Client: The target is a bacterial DUF4177 domain-containing protein: MKQYKYKIVDTRDVETAGLFKGRKREDVESYLNTLGSAGWELVNVDFRELEGGLEFAGVMKKEI

The starting nanobody, numbered sequentially, is: EVQLVESGGGVVQPGGSLRLSCAASGFTFSAYVMYWYRQAAGIERELIASITPLNYANYVDSVKGRFTISRDNSENTMYLQMNSLRAEDTGLYYCAATDVSNFPPNSENDFDYWGQGTLVTVSS

Folding the sequences together gives this model.
């Protein structure tokens, strides 16, 4: 029987993960790719383009 | 047993270069985000650079353009090439690691492993 671990991710995680101040597409991609390299799969995500940049919130899963 | 062992520190004149190494053992290196911190006397430890398993590197502004972080996953080793060194770069340099599942850490308490540090002294 497959079991999953879930992780909630959002724009704040990208800012914390890097020494970046911006919410650029490259920063979001770098963060998600890093989690993906450890087996995390994006389940769902909501993106919003706001005056301060790209914002998102999402859920990832990893088989355990 | 997990070990992070820094090396390559030493005494160098301003404008000089050093290359630090952090050799890792006891865990799956390719599943970890690796970090360099430094601590000058009387100051809190500060993050200076990080590198993900896929080689995405990040730096604080004070070292951008002078320091280059890198990693070799086949050798379980992370490096810090430090060029154009200044007196304010003097300090104890630590490597640290966090599992990608805990990335990003919220505080120093969230790091899985720390090294003992290697001393860098920049003096004329």
């Amino acid at each position: 029987m497959k079991q999953y671990k879930y992780k909630i991710v959002d724009t704040r995680d990208v800012e914390t993960a890097g020494l970046f101040k911006g919410r650029k597409r490259e920063d979001v991609e770098s963060y998600l790719n890093t989690l993906g390299s450890a087996g995390w799969e994006l389940v769902n995500v909501d993106f919003r383009e706001l005056e301060g940049g790209l914002e998102f919130a999402g859920v990832m899963k990893k088989e355990i | 047993e997990v070990q992070l062992v820094e090396s390559g520190g030493g005494v160098v004149q301003p404008g000089g270069s050093l290359r630090l190494s952090c050799a890792a053992s006891g865990f799956t290196f390719s599943a970890y985000v690796m970090y360099w911190y430094r601590q000058a006397a009387g100051i809190e430890r500060e993050l200076i650079a990080s590198i993900t398993p896929l080689n995405y590197a990040n730096y604080v502004d004070s070292v951008k353009g002078r320091f280059t972080i890198s990693r070799d996953n086949s050798e379980n080793t992370m490096y810090l090439q430090m060029n154009s060194l200044r007196a304010e770069d003097t300090g104890l340099y630590y490597c640290a690691a966090t599992d990608v599942s805990n990335f990003p850490p919220n505080s120093e308490n969230d790091f899985d492993y720390w090294g003992q540090g290697t001393l860098v002294t920049v003096s004329s």

Where do they meet?

Consultant: Mostly on the target's helices. The binder's CDR3 loop covers a patch including target A17, Y31 and T34, while CDR2 meets target S30, N33, S37 and the loop around L19. All structures and binding outcomes here are predicted rather than measured.

Client: The first candidate has Y56E and F103W. In CDR2, Y56 touches target S30 and hydrogen-bonds to N33; in CDR3, F103 lies against target A17, Y31 and T34. Does the target get a stronger partner?

Consultant: Yes, a far stronger predicted partner, and this becomes the working design. E56 hydrogen-bonds to target S30. W103 keeps the old packing and adds a backbone hydrogen bond to target K7. The larger ring may fill the patch better, but either mutation could be responsible.

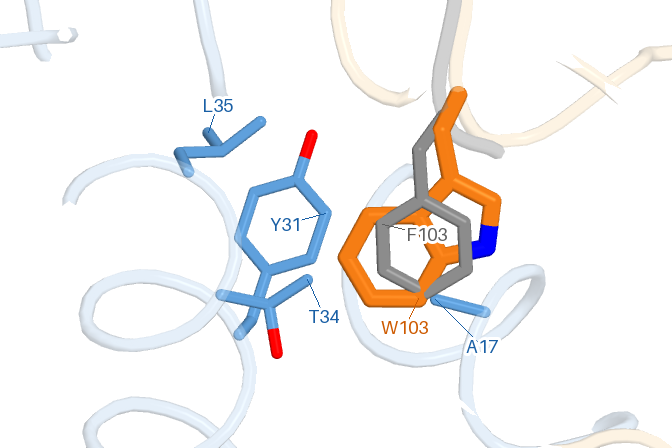
F103W beside target A17, Y31 and T34, with the old side chain gray, the new one orange and target residues blue. The close-ups each come from a single predicted structure, whose polar contacts are dashed; the text follows the consensus of the predictions, so the two can differ.

Client: S101 in CDR3 hydrogen-bonds to target K7 and W40, and W103 rests on target Y31. Is S101M with W103I an improvement or a regression?

Consultant: A large predicted regression. No reliable complex emerges. Losing both serine's hydroxyl and the broad ring probably undermines CDR3.

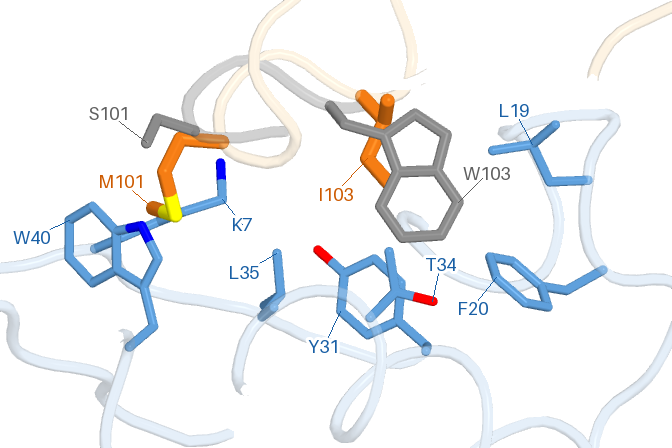
S101M and W103I near target K7, Y31 and W40.

Client: In CDR2, L54 touches target N33 and S37, while N58 touches target G18 and L19 and hydrogen-bonds to K21. True or false: L54Y with N58L weakens binding.

Consultant: True, predicted binding is much weaker. The binder's placement becomes uncertain. Tyrosine may crowd the helix, and leucine cannot make asparagine's hydrogen bond.

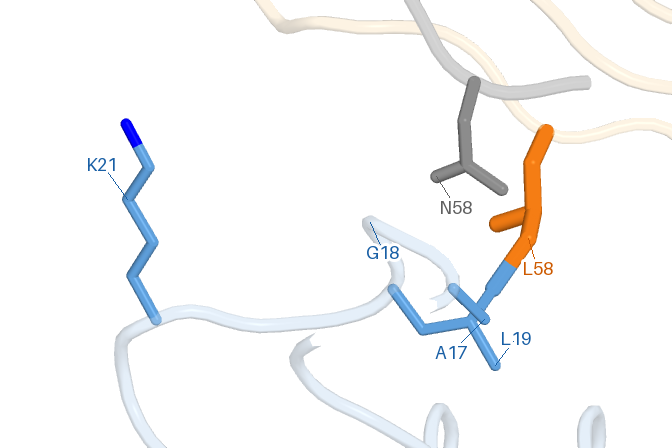
N58L beside target G18, L19 and K21.

Client: E56 hydrogen-bonds to target S30. Could E56L give a tighter hold?

Consultant: No, the modelled hold is looser. Leucine still touches target S30 without the bond, and binder N58 loses contact with target L19. That hydrogen bond seems useful.

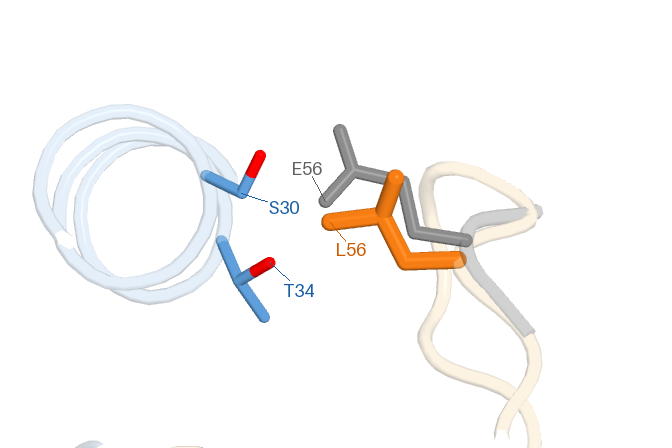
E56L near target S30 and T34.

Client: L54 lies against target N33 and S37, and V100 in CDR3 against target T34, L35 and A38. Do L54Q and V100W make a stronger partner?

Consultant: No, a far weaker one in the prediction. The binder shifts, Q54 makes no lasting contact, and W100 reaches only target A38. Binder S101 also loses its bond to target W40. Tryptophan may be too bulky, though its effect is not isolated.

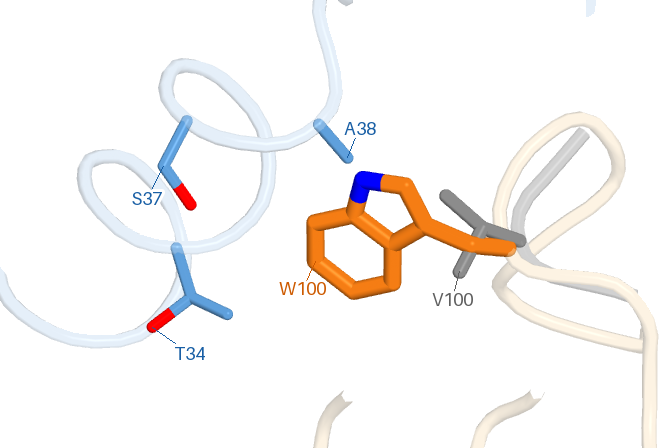
V100W near target T34, S37 and A38, with the old binder overlaid on the new pose.

Client: E56 bonds to target S30, and P104 in CDR3 nestles among target D13, T16, A17 and Y31. Is E56S with P104N a step forward or back?

Consultant: A long step back, as modelled. No dependable arrangement appears. Serine may be too short for the bond, and asparagine lacks proline's rigid ring.

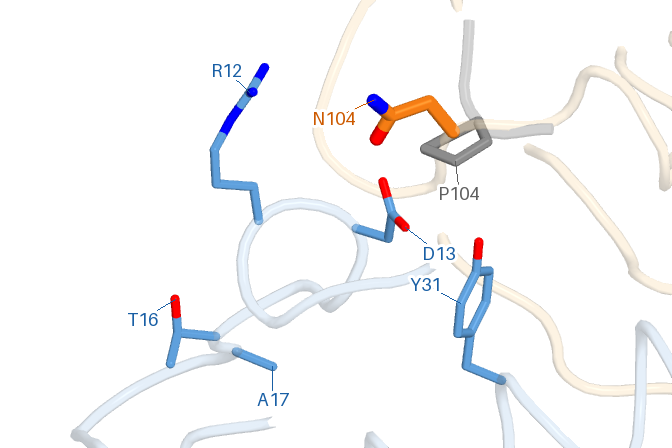
P104N among target D13, T16, A17 and Y31.

Client: True or false: P104L alone, at that same cluster, binds less well than the working design.

Consultant: True, it is expected to bind far less well. The complex is too uncertain to read contacts from. Since leucine is also nonpolar, proline's shape or backbone restraint probably matters.

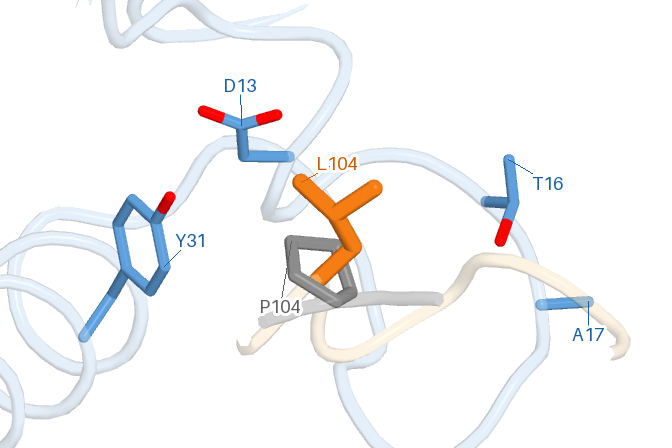
P104L among target D13, T16, A17 and Y31.

Client: N58 meets target G18, L19 and K21, and W103 covers target A17, Y31 and T34. Could N58L with W103I tighten the grip?

Consultant: No, the computed grip is much looser, with no trustworthy placement. Lost hydrogen bonding and aromatic surface are plausible causes, but neither mutation appears alone.

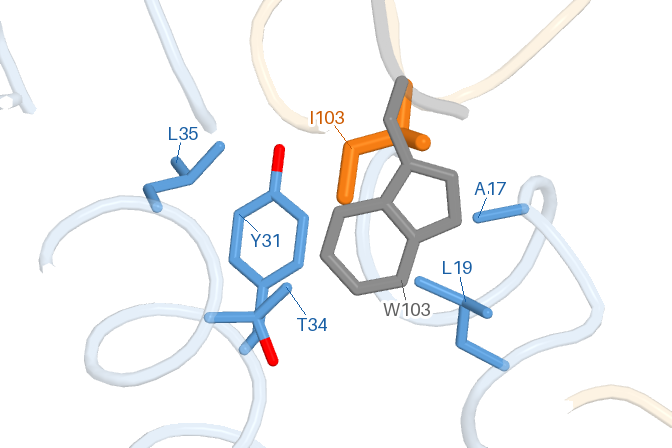
W103I beside target A17, Y31 and T34.

Client: S50 in CDR2 only grazes target A17 and L19. Does S50L make a stronger partner?

Consultant: No, an equivalent one by prediction, so S50 stays. Leucine rests on target G18 and L19, and binder Y35 gains a hydrogen bond to the backbone of target A17. However, binder N58 loses target G18, so the changes may cancel.

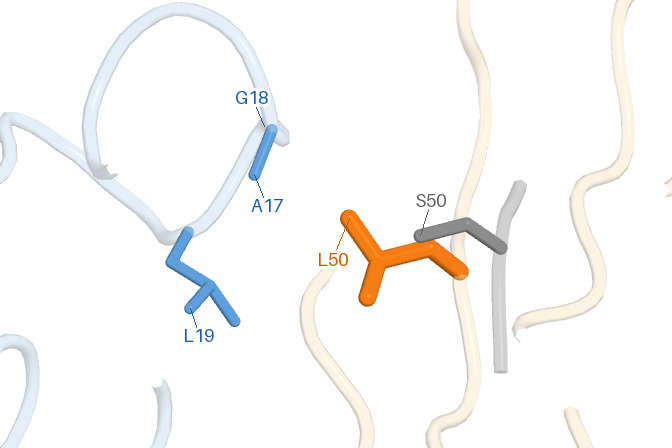
S50L beside target A17, G18 and L19.

Client: P104 touches the target's acidic D13, along with T16, A17 and Y31. Is P104R an improvement or a regression?

Consultant: A large computed regression. Arginine forms a salt bridge with target D13, but proline's packing disappears, and binder W103 loses target K7 and A17. The charge pair apparently cannot replace a close fit.

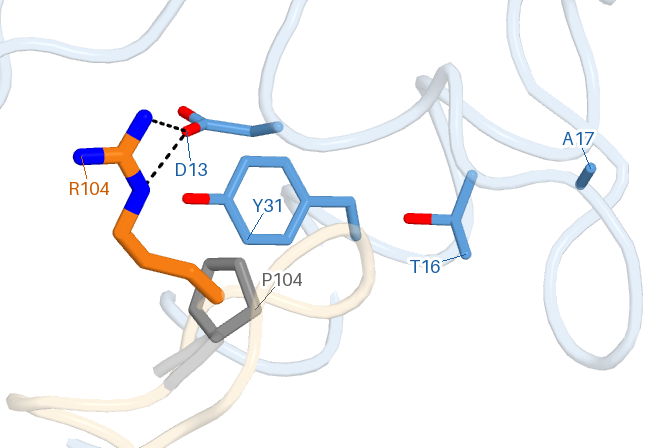
P104R among target D13, T16, A17 and Y31.

Client: S50 and Y59, both in CDR2, just brush target L19. True or false: S50D with Y59W weakens binding.

Consultant: True, predicted binding falls. D50 hydrogen-bonds to the backbone of target L19, W59 makes little contact, and binder N58 loses target G18. Partly burying a charge may cost more than the bond returns.

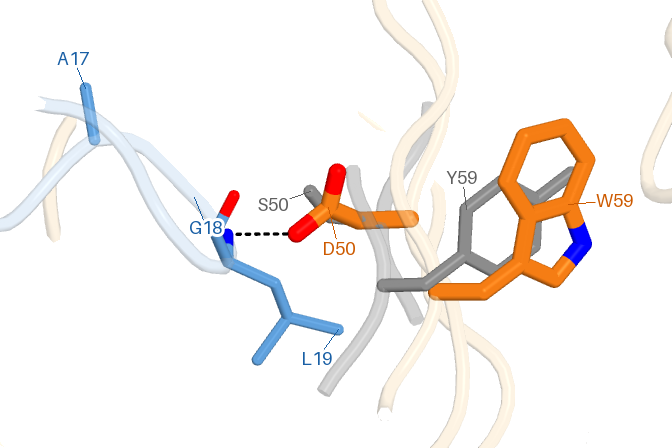
S50D and Y59W near target A17, G18 and L19.

Client: S50 skims target A17 and L19, while W103 presses on target Y31 and T34. Could S50N with W103R hold tighter?

Consultant: No, the expected hold is far looser. No convincing complex forms. Charged arginine probably suits this largely nonpolar patch poorly, although S50N may contribute.

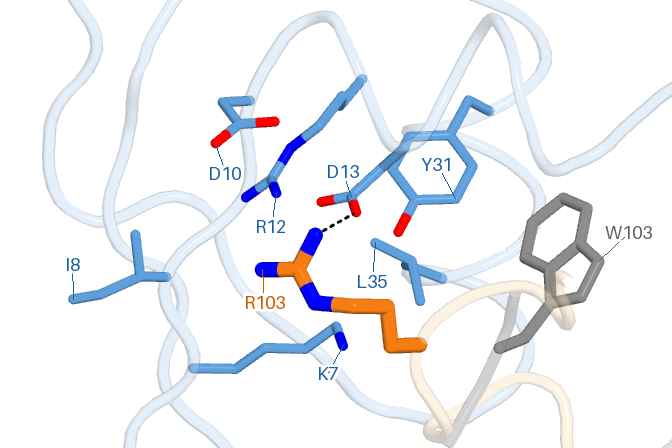
W103R near target K7, D13, Y31 and L35.

Client: Does L54Q alone, replacing the leucine against target N33 and S37, give a stronger partner?

Consultant: No, a much weaker predicted partner, without a reliable placement. Despite its polar neighbours, leucine seems to supply important nonpolar packing. The earlier loss alongside V100W therefore need not reflect tryptophan's bulk.

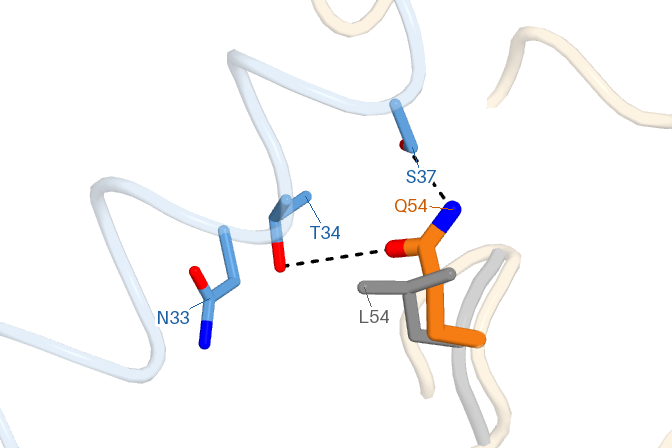
L54Q beside target N33, T34 and S37.

Client: N106 in CDR3 has no consistent contact with the target. Is N106Y an improvement or a regression?

Consultant: A predicted improvement, and it joins the working design. Tyrosine lies against target R12 and T16 and hydrogen-bonds to the backbone of R12 and D13, as well as D13's side chain. Its longer reach likely extends the interface.

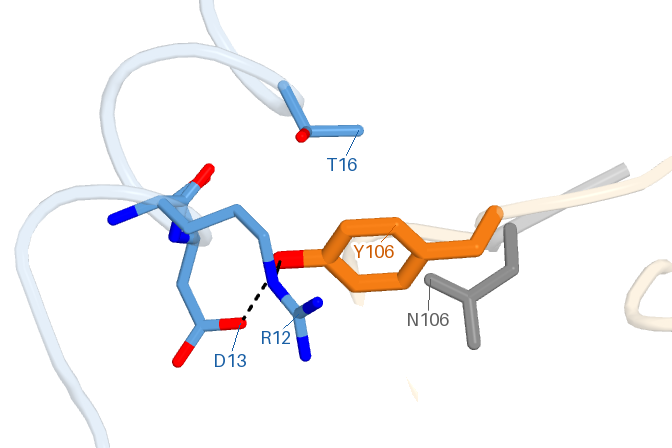
N106Y beside target R12, D13 and T16.

Client: E56 bonds to target S30, and Y106 to target R12 and D13. True or false: E56L with Y106T binds less well.

Consultant: True, far less well in the model. L56 touches target S30 without bonding, and T106 makes no stable contact. E56L alone costs less in the earlier design, suggesting that losing tyrosine adds to the damage.

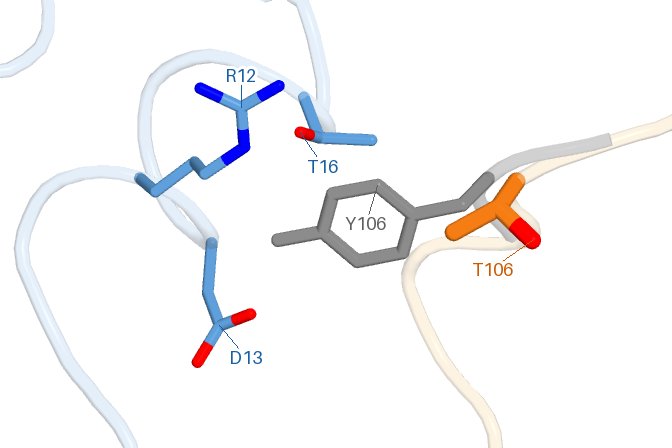
Y106T beside target R12, D13 and T16.

Client: T52 in CDR2 touches target T34, and V100 touches target T34, L35 and A38. Could T52A with V100L tighten the hold?

Consultant: No, the predicted hold loosens. A52 scarcely reaches target T34. L100 keeps valine's contacts, but binder L54 loses target N33 and binder S101 loses target W40. Together, the size changes may unsettle neighbouring residues.

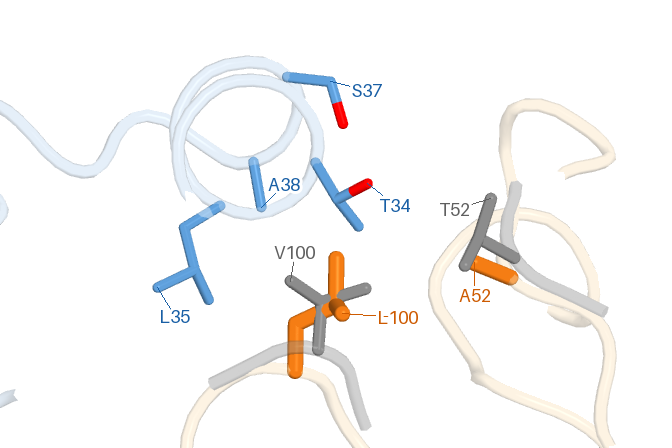
T52A and V100L near target T34, L35 and A38.

Client: Does P104K, replacing the proline against target D13, T16, A17 and Y31, make a stronger partner?

Consultant: No, a far weaker one as computed, with no clear bound arrangement. Like the other replacements, flexible lysine probably cannot reproduce proline's compact fit.

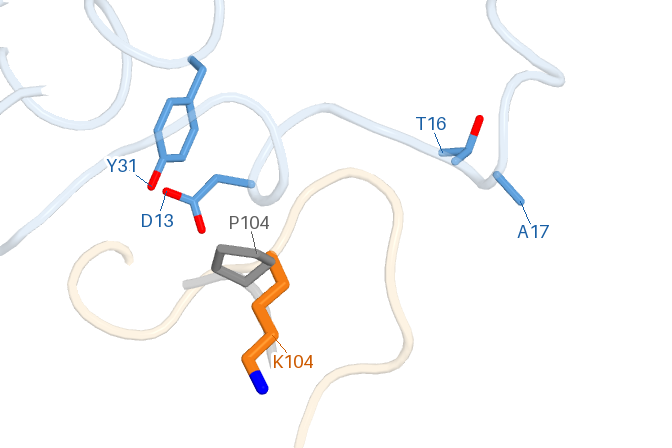
P104K among target D13, T16, A17 and Y31.

Client: Which design comes out best overall?

Consultant: The one carrying Y56E, F103W and N106Y. It is predicted to bind far better than the start, with moderate confidence in its interface: EVQLVESGGGVVQPGGSLRLSCAASGFTFSAYVMYWYRQAAGIERELIASITPLNEANYVDSVKGRFTISRDNSENTMYLQMNSLRAEDTGLYYCAATDVSNWPPYSENDFDYWGQGTLVTVSS

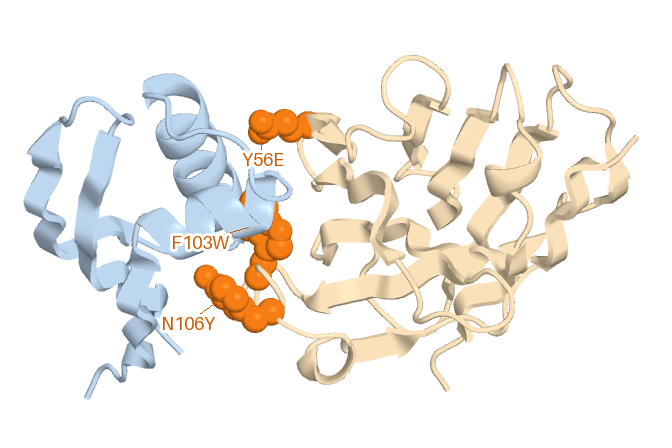
The whole final complex, with the target pale blue, the binder pale orange and the side chains changed from the start as orange spheres.

Client: What does this target want from a binder?

Consultant: The predictions favor a CDR3 fitted closely around target A17, Y31 and T34, with proline at binder position 104 and probably a large aromatic at 103. Tyrosine at 106 extends that surface to target R12 and D13. In CDR2, they favor leucine at 54 and a hydrogen-bonding glutamate at 56, facing target S30.

Binder T52, N58, V100 and S101 appear to provide supporting contacts through modestly sized side chains, though that evidence comes from paired mutations. Position 50 tolerates leucine without gain. The predictions argue against replacing P104, even for a salt bridge, putting polar glutamine at 54, trading E56's hydrogen bond for nonpolar contact, or giving up the rings at 103 and 106.